# Tuning a minibinder against a beta flower domain

The target is a 4-fold beta flower domain-containing protein from Chloroflexota: MRKFVIDPEKPFFIFDTRGDAHGVKLGPYLYDMRGEYIGYVRGEEYDVYTASGEWIGNLYPDGRIVRKRNYQRRPLDVNRPAPQPRIRITARVPLPPMAADLGFDKVDVLEWDDEIFQRISDLTPDLD

The starting design is a 63-residue minibinder: NEEKEELAFEIQLVKGEIDQFEFILKYYLKYGEASEKIIKKLKENIERLKKELKALEEIQAKL

A model of the two together, with the target as the first chain:
């Protein structure tokens, strides 16, 4: 994935390939379209984690969460932030950003598994 | 007062969406990763969002 920088002071919407909005990034935190805290984003490659600290992919410039088709699950992040309080989000639905095609070796995580933020993780932290 | 706060947050979200779409457009143009059809539709959506923002700001000015 090519380098890019998202302005942390601005909302950044999370989309799937169909253009459906799944949530919004405010600072490092992800919220669903109802305003519930669902996960967070960390690092220069915008690694995406669920609220429990499970890595699920990388944020793309078009707002999709993308990972390799052959990815390996990672141990839970030991530095996950505290759960964030619910926020109020308007009922407004953002316009679709018109996503470009992904390569054969990549998958759109939310197209593949639209319940991934709600799943209870069976992983354990890597304390070492 | 609550109505004013909700409108201000909605305006912030629309501004963010415009900035995000302009960011995506710049990225696609820089790296040539999107078809001309995608580029055209993205530009059209940016213009629609800018009109929506103007309408929201006019409502805000009346509160």
């Amino acid at each position: 994935m090519r380098k890019f920088v998202i302005d942390p002071e601005k909302p950044f919407f999370i989309f799937d390939t169909r253009g459906d909005a799944h949530g919004v990034k405010l600072g490092p935190y992800l919220y669903d379209m109802r305003g519930e805290y669902i996960g967070y984003v960390r690092g220069e490659e915008y690694d995406v984690y669920t609220a429990s600290g499970e890595w699920i992919g990388n944020l793309y410039p078009d707002g999709r969460i993308v990972r390799k088709r052959n990815y390996q699950r990672r141990p839970l992040d030991v530095n996950r932030p505290a759960p964030q309080p619910r926020i109020r989000i308007t009922a407004r639905v953002p316009l679709p950003p018109m996503a470009a095609d992904l390569g054969f070796d990549k998958v759109d995580v939310l197209e593949w598994d639209d319940e991934i933020f709600q799943r209870i993780s069976d992983l354990t932290p890597d304390l070492d | 007062n609550e109505e004013k706060e909700e409108l201000a947050f909605e305006i912030q979200l629309v501004k963010g969406e415009i900035d995000q779409f302009e960011f995506i457009l710049k990225y696609y143009l820089k790296y040539g990763e999107a078809s001309e059809k995608i580029i055209k539709k993205l530009k059209e959506n940016i213009e629609r969002l800018k009109k929506e923002l103007k309408a929201l700001e006019e409502i805000q000015a009346k509160l």

The binder's first helix crosses target strand residues Phe12 and Phe13 and neighboring loops, while its second lies along the target loop from Arg92 to Met98. All structures and binding effects here are computed, not measured. Each candidate is compared with its parent, the best design so far.

## Q20T and E33K

Binder Gln20, in helix 1, contacts target Phe12 and Phe13 and hydrogen-bonds to the latter's backbone. Binder loop residue Glu33 pairs with target Arg2. If built, would this candidate outbind the parent?

Prediction: Probably not; it would fall short. Thr20 keeps those contacts, but Lys33 loses the salt bridge. That may be the cost, though neither substitution is isolated.

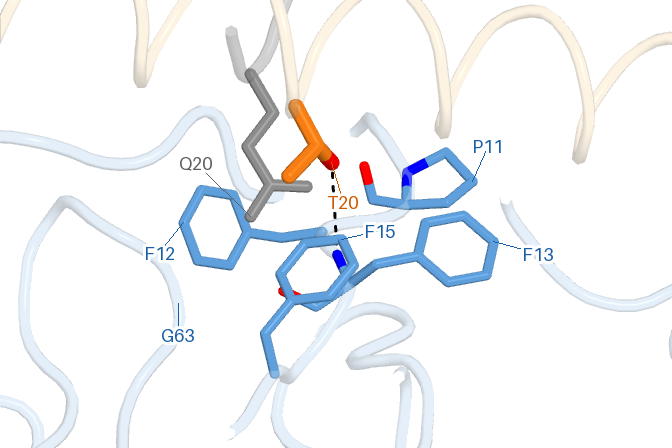
Q20T near target Pro11, Phe12 and Phe13, with the old side chain gray, the new orange and target residues blue. Throughout, dashed lines are the polar contacts of just the one model drawn; only those that persist from model to model count as bonds in the text.

## E6I

Binder Glu6, early in helix 1, forms a salt bridge with target Arg88. Would E6I be preferred for engaging the target?

Prediction: Yes, it should bind better, and it is carried forward. Ile6 still rests against Arg88, suggesting that nonpolar contact with arginine's carbon chain serves better here than charge pairing.

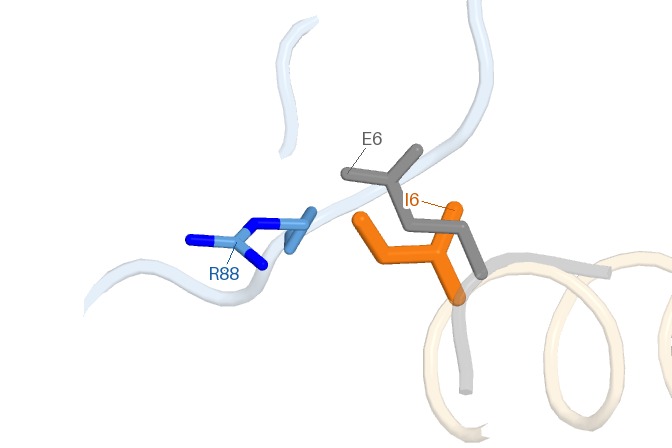
E6I beside target Arg88.

## Y27E

Binder Tyr27, late in helix 1, touches target Arg2 and Pro61. Is Y27E likely to reinforce the interaction?

Prediction: No, it is likely unchanged, and the parent stays. Glu27 forms a salt bridge with Arg2, perhaps offsetting the lost ring contacts.

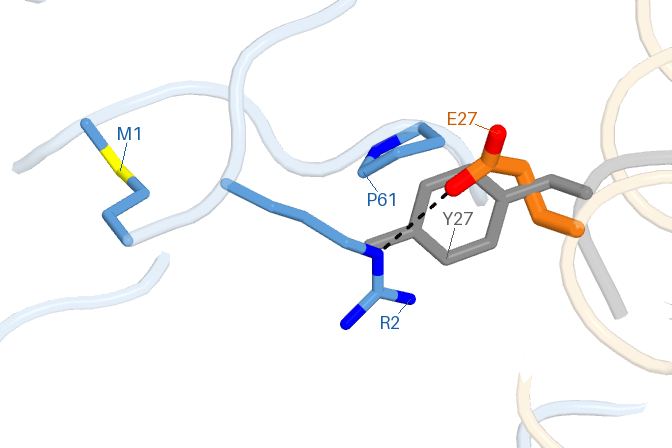
Y27E near target Met1, Arg2 and Pro61.

## R48I

Binder Arg48, in helix 2, lies against target Leu95. Does R48I reduce affinity?

Prediction: No, it raises the expected affinity and is kept. Ile48 also meets Leu95, plausibly giving that hydrophobic side chain a better-matched neighbor.

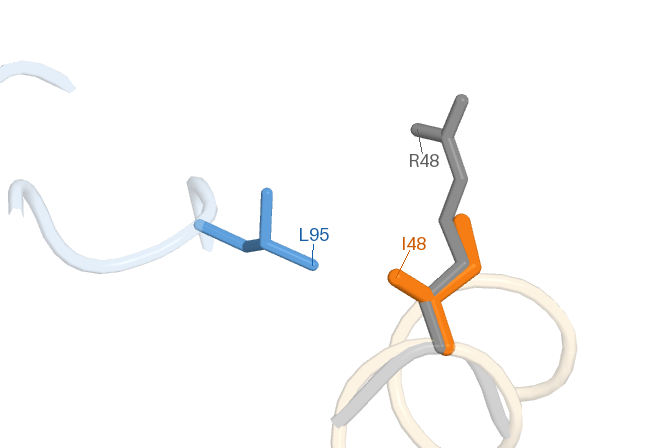
R48I beside target Leu95.

## F9L and F23Y

In helix 1, binder Phe9 touches target Ile89, and binder Phe23 sits among target Phe4, Phe12 and Pro61. Would this candidate, once made, beat the parent at binding?

Prediction: Probably not; it would trail. Leu9 reaches target Arg88 through Thr90. Tyr23 hydrogen-bonds to the target's Val5 backbone but leaves Phe12 and Pro61. Its hydroxyl may displace the ring, though either substitution could be responsible.

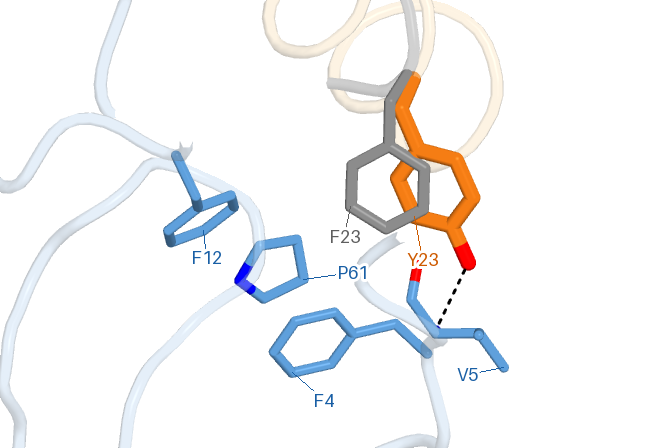
F23Y among target Phe4, Val5, Phe12 and Pro61.

## N45V

Binder Asn45, in helix 2, contacts target Leu95 and hydrogen-bonds to the target's Pro96 backbone. Would N45V be preferred over the parent?

Prediction: No, the parent should bind better. Val45 retains the Leu95 contact, but its side chain cannot make the hydrogen bond, the likely cost.

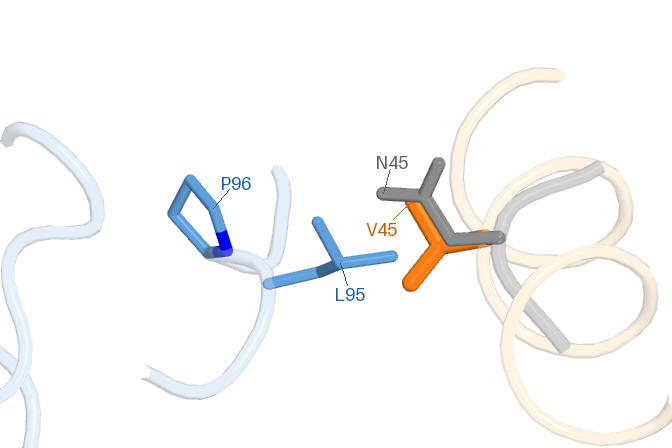
N45V beside target Leu95 and Pro96.

## L13V

Binder Leu13, in helix 1, nestles against target Pro11, Phe13 and Ile89. Is L13V likely to strengthen the interaction?

Prediction: No, it is likely to undermine it badly. Val13 touches target Phe13 and Thr90 but loses Pro11 and Ile89, probably lacking the reach to span this patch.

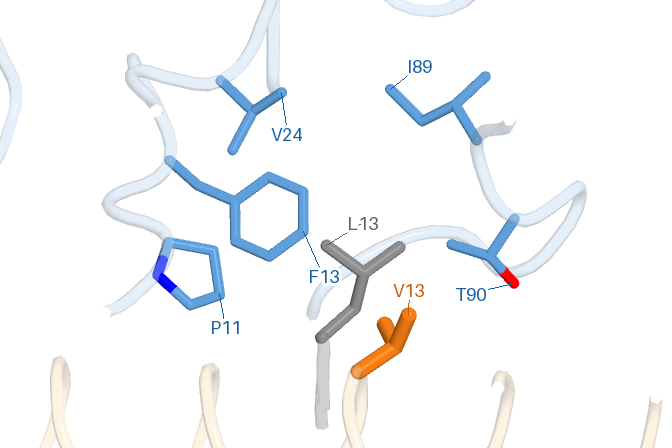
L13V among target Pro11, Phe13, Ile89 and Thr90.

## F21H and I39L

Binder Phe21, in helix 1, contacts target Phe15 and Leu95 through Pro97. Binder Ile39, in helix 2, has no lasting target contact. Does this pair lower affinity?

Prediction: No, modelled affinity rises, and both are carried forward. His21 only grazes the loop, while binder Ile24 gains target Pro61 and Pro97, and binder Tyr31 hydrogen-bonds to the target's Lys3 backbone. A smaller ring may let the helix settle, but neither substitution can be credited alone.

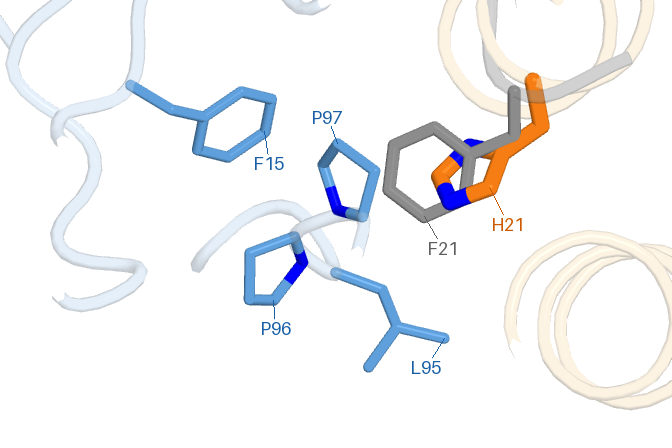
F21H near target Phe15, Leu95, Pro96 and Pro97.

## G16L

Binder Gly16, midway along helix 1, just brushes target Pro11 and Phe13. If built, would G16L outbind the parent?

Prediction: Probably not; it would fall far short. Leu16 meets target Lys10 and Pro11, but the helix's start loses contacts with target Arg88 and Ile89. The added bulk may shift the helix.

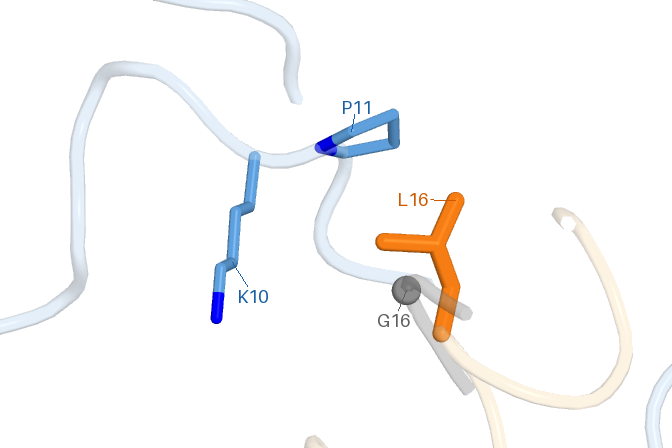
G16L beside target Lys10 and Pro11.

## F23D and N45V

Binder Phe23 now contacts target Phe4, Val5, Ile6, Phe12 and Pro61, while binder Asn45 still engages target Leu95 and Pro96. Would this candidate be the preferred partner?

Prediction: No, the parent is expected to bind better. Asp23 makes no sustained contact, and Val45 again lacks the backbone bond. Aspartate seems ill-suited to a hydrophobic patch, but N45V is unfavorable alone, so F23D's share is uncertain.

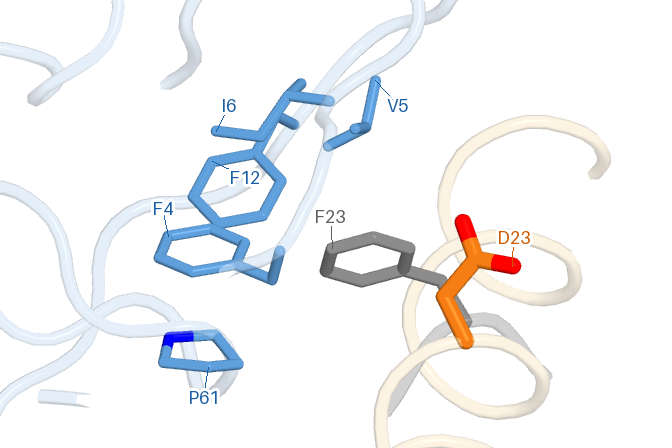
F23D near target Phe4, Val5, Ile6, Phe12 and Pro61.

## I24K

Binder Ile24, in helix 1, sits against target Pro61, Asp62 and Pro97. Is I24K likely to reinforce binding?

Prediction: No, binding is likely much weaker. Lys24 keeps Asp62 and hydrogen-bonds to the target's Met98 backbone, apparently a poor trade for nonpolar contact with both prolines.

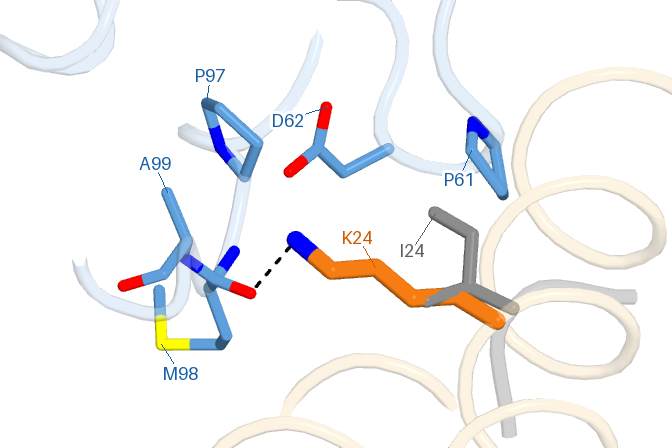
I24K among target Pro61, Asp62, Pro97 and Met98.

## Q20R

Binder Gln20 still lies on target Phe12 and Phe13, bonding to the strand's backbone. Does Q20R reduce affinity?

Prediction: Yes, computed affinity drops sharply. No reliable bound arrangement emerges, so contacts cannot explain the result. Arginine may simply be too large here.

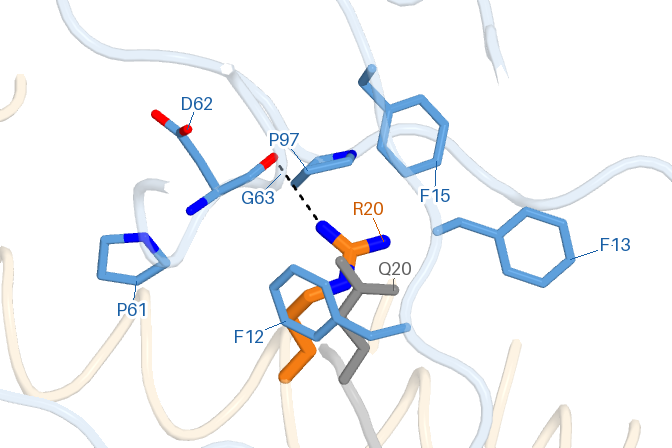
Q20R near target Phe12, Phe13, Phe15 and Asp62.

## E10T and H21L

In helix 1, binder Glu10 touches target Thr90, and binder His21 skims target Leu95 through Pro97. Once made, would this candidate beat the parent?

Prediction: Probably not; it would lag far behind. Thr10 keeps Thr90 and Leu21 rests on Pro97, while binder Tyr31 loses its backbone bond and binder Tyr28 gains others. These mixed changes do not explain so large a drop or single out either substitution.

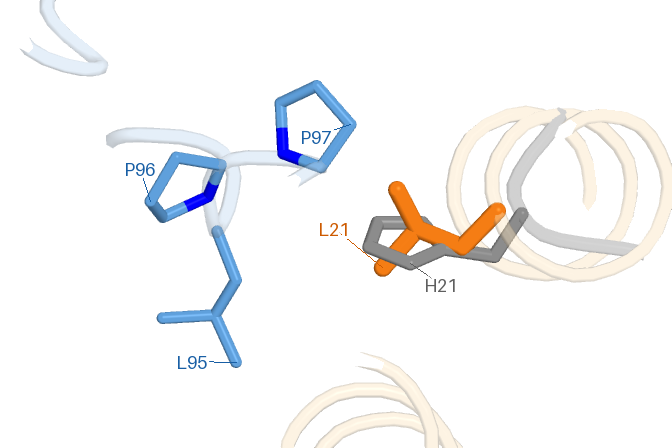
H21L beside target Leu95, Pro96 and Pro97.

## Y31D

Binder Tyr31, near the end of helix 1, contacts target Arg2 and bonds to the target's Lys3 backbone. Would Y31D be preferred for engaging the target?

Prediction: No; neither should bind better, so the parent stays. Asp31 forms a salt bridge with Arg2, which may balance the lost hydrogen bond.

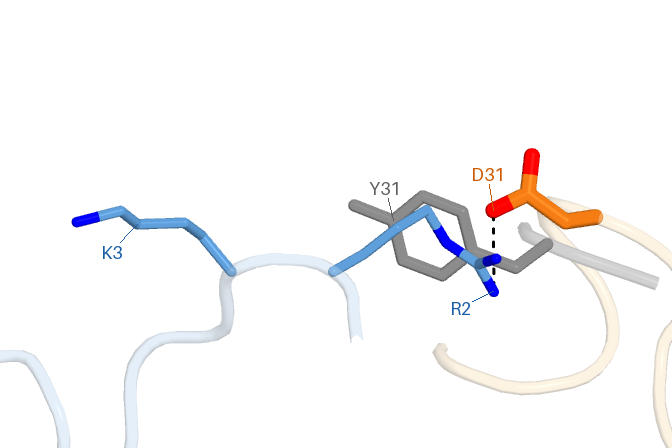
Y31D beside target Arg2 and Lys3.

## E2Q and L49M

Binder Glu2, in helix 1, pairs with target Arg88, and binder Leu49, in helix 2, touches target Leu95. Are these substitutions likely to reinforce the interaction?

Prediction: No, they likely undermine it severely. Gln2 loses the salt bridge and hardly reaches Arg88, while Met49 stays on Leu95. Lost charge or methionine's flexibility could contribute, but the effects are not separated.

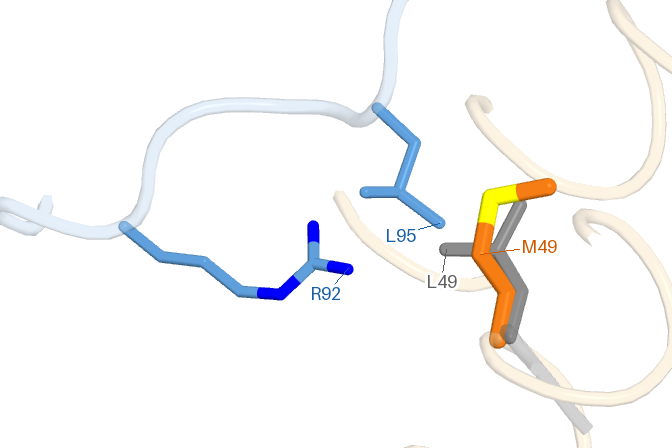
L49M near target Arg92 and Leu95.

## L13M and I24V

Binder Leu13 now contacts target Pro11 and Phe13, and binder Ile24 meets target Pro61, Asp62 and Pro97. Does this pair lower affinity?

Prediction: Yes, expected affinity falls. Met13 trades Phe13 for target Thr90, and Val24 loses Pro61. Either may loosen the hydrophobic fit.

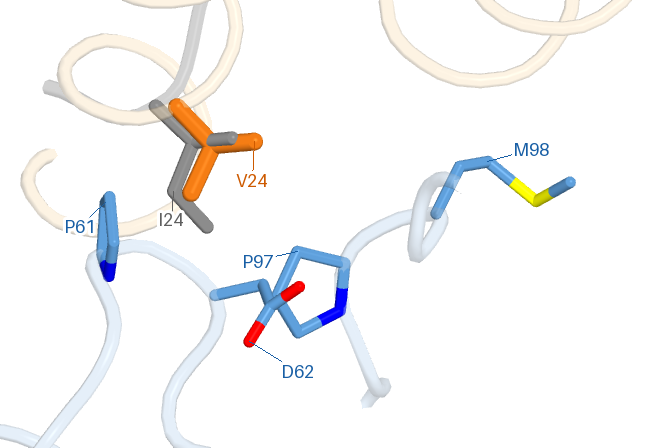
I24V among target Pro61, Asp62 and Pro97.

## L13A

Binder Leu13 again starts against target Pro11 and Phe13. If built, would L13A outbind the parent?

Prediction: Probably not; it would be far weaker. Ala13 touches both, but binder Gln20 no longer packs against Phe13. A methyl group probably fills the space too poorly.

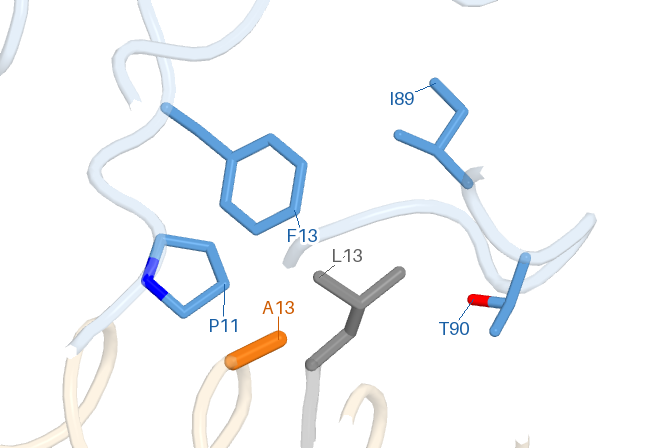
L13A near target Pro11, Phe13, Ile89 and Thr90.

## The final design

The best design carries E6I, F21H, I39L and R48I, and is predicted to bind far better than the start, with a confidently modelled interface.

Final sequence: NEEKEILAFEIQLVKGEIDQHEFILKYYLKYGEASEKILKKLKENIEILKKELKALEEIQAKL

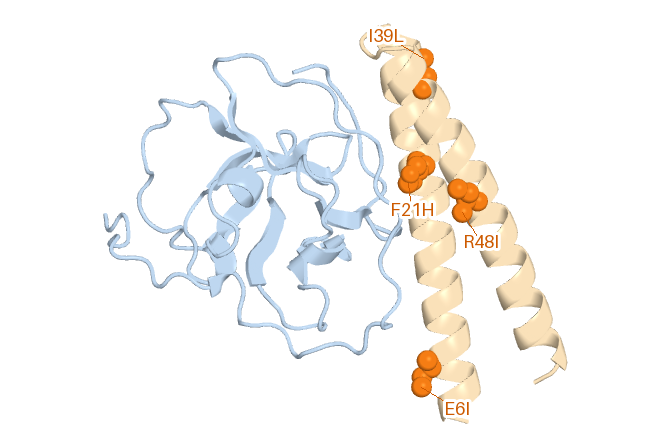
The final complex, with the target pale blue, the binder pale orange and the substituted side chains as orange spheres.

## What this target wants

The predictions favor a closely fitted hydrophobic face on helix 1: binder Leu13 on target Pro11 and Phe13, binder Ile24 between target Pro61 and Pro97, and probably binder Phe23 by target Phe4 and Phe12. They also favor binder Gln20 and Asn45, whose amides can hydrogen-bond to the target's backbone.

Isoleucine is preferred over the original charged residues at binder positions 6 and 48, facing target Arg88 and Leu95. Binder His21 and Leu39 are supported only as a pair, and binder positions 27 and 31 each tolerate an acid near target Arg2.

The predictions argue against bulk at binder position 16, shorter side chains at 13, arginine at 20, lysine at 24, and giving up the hydrogen bond at 45.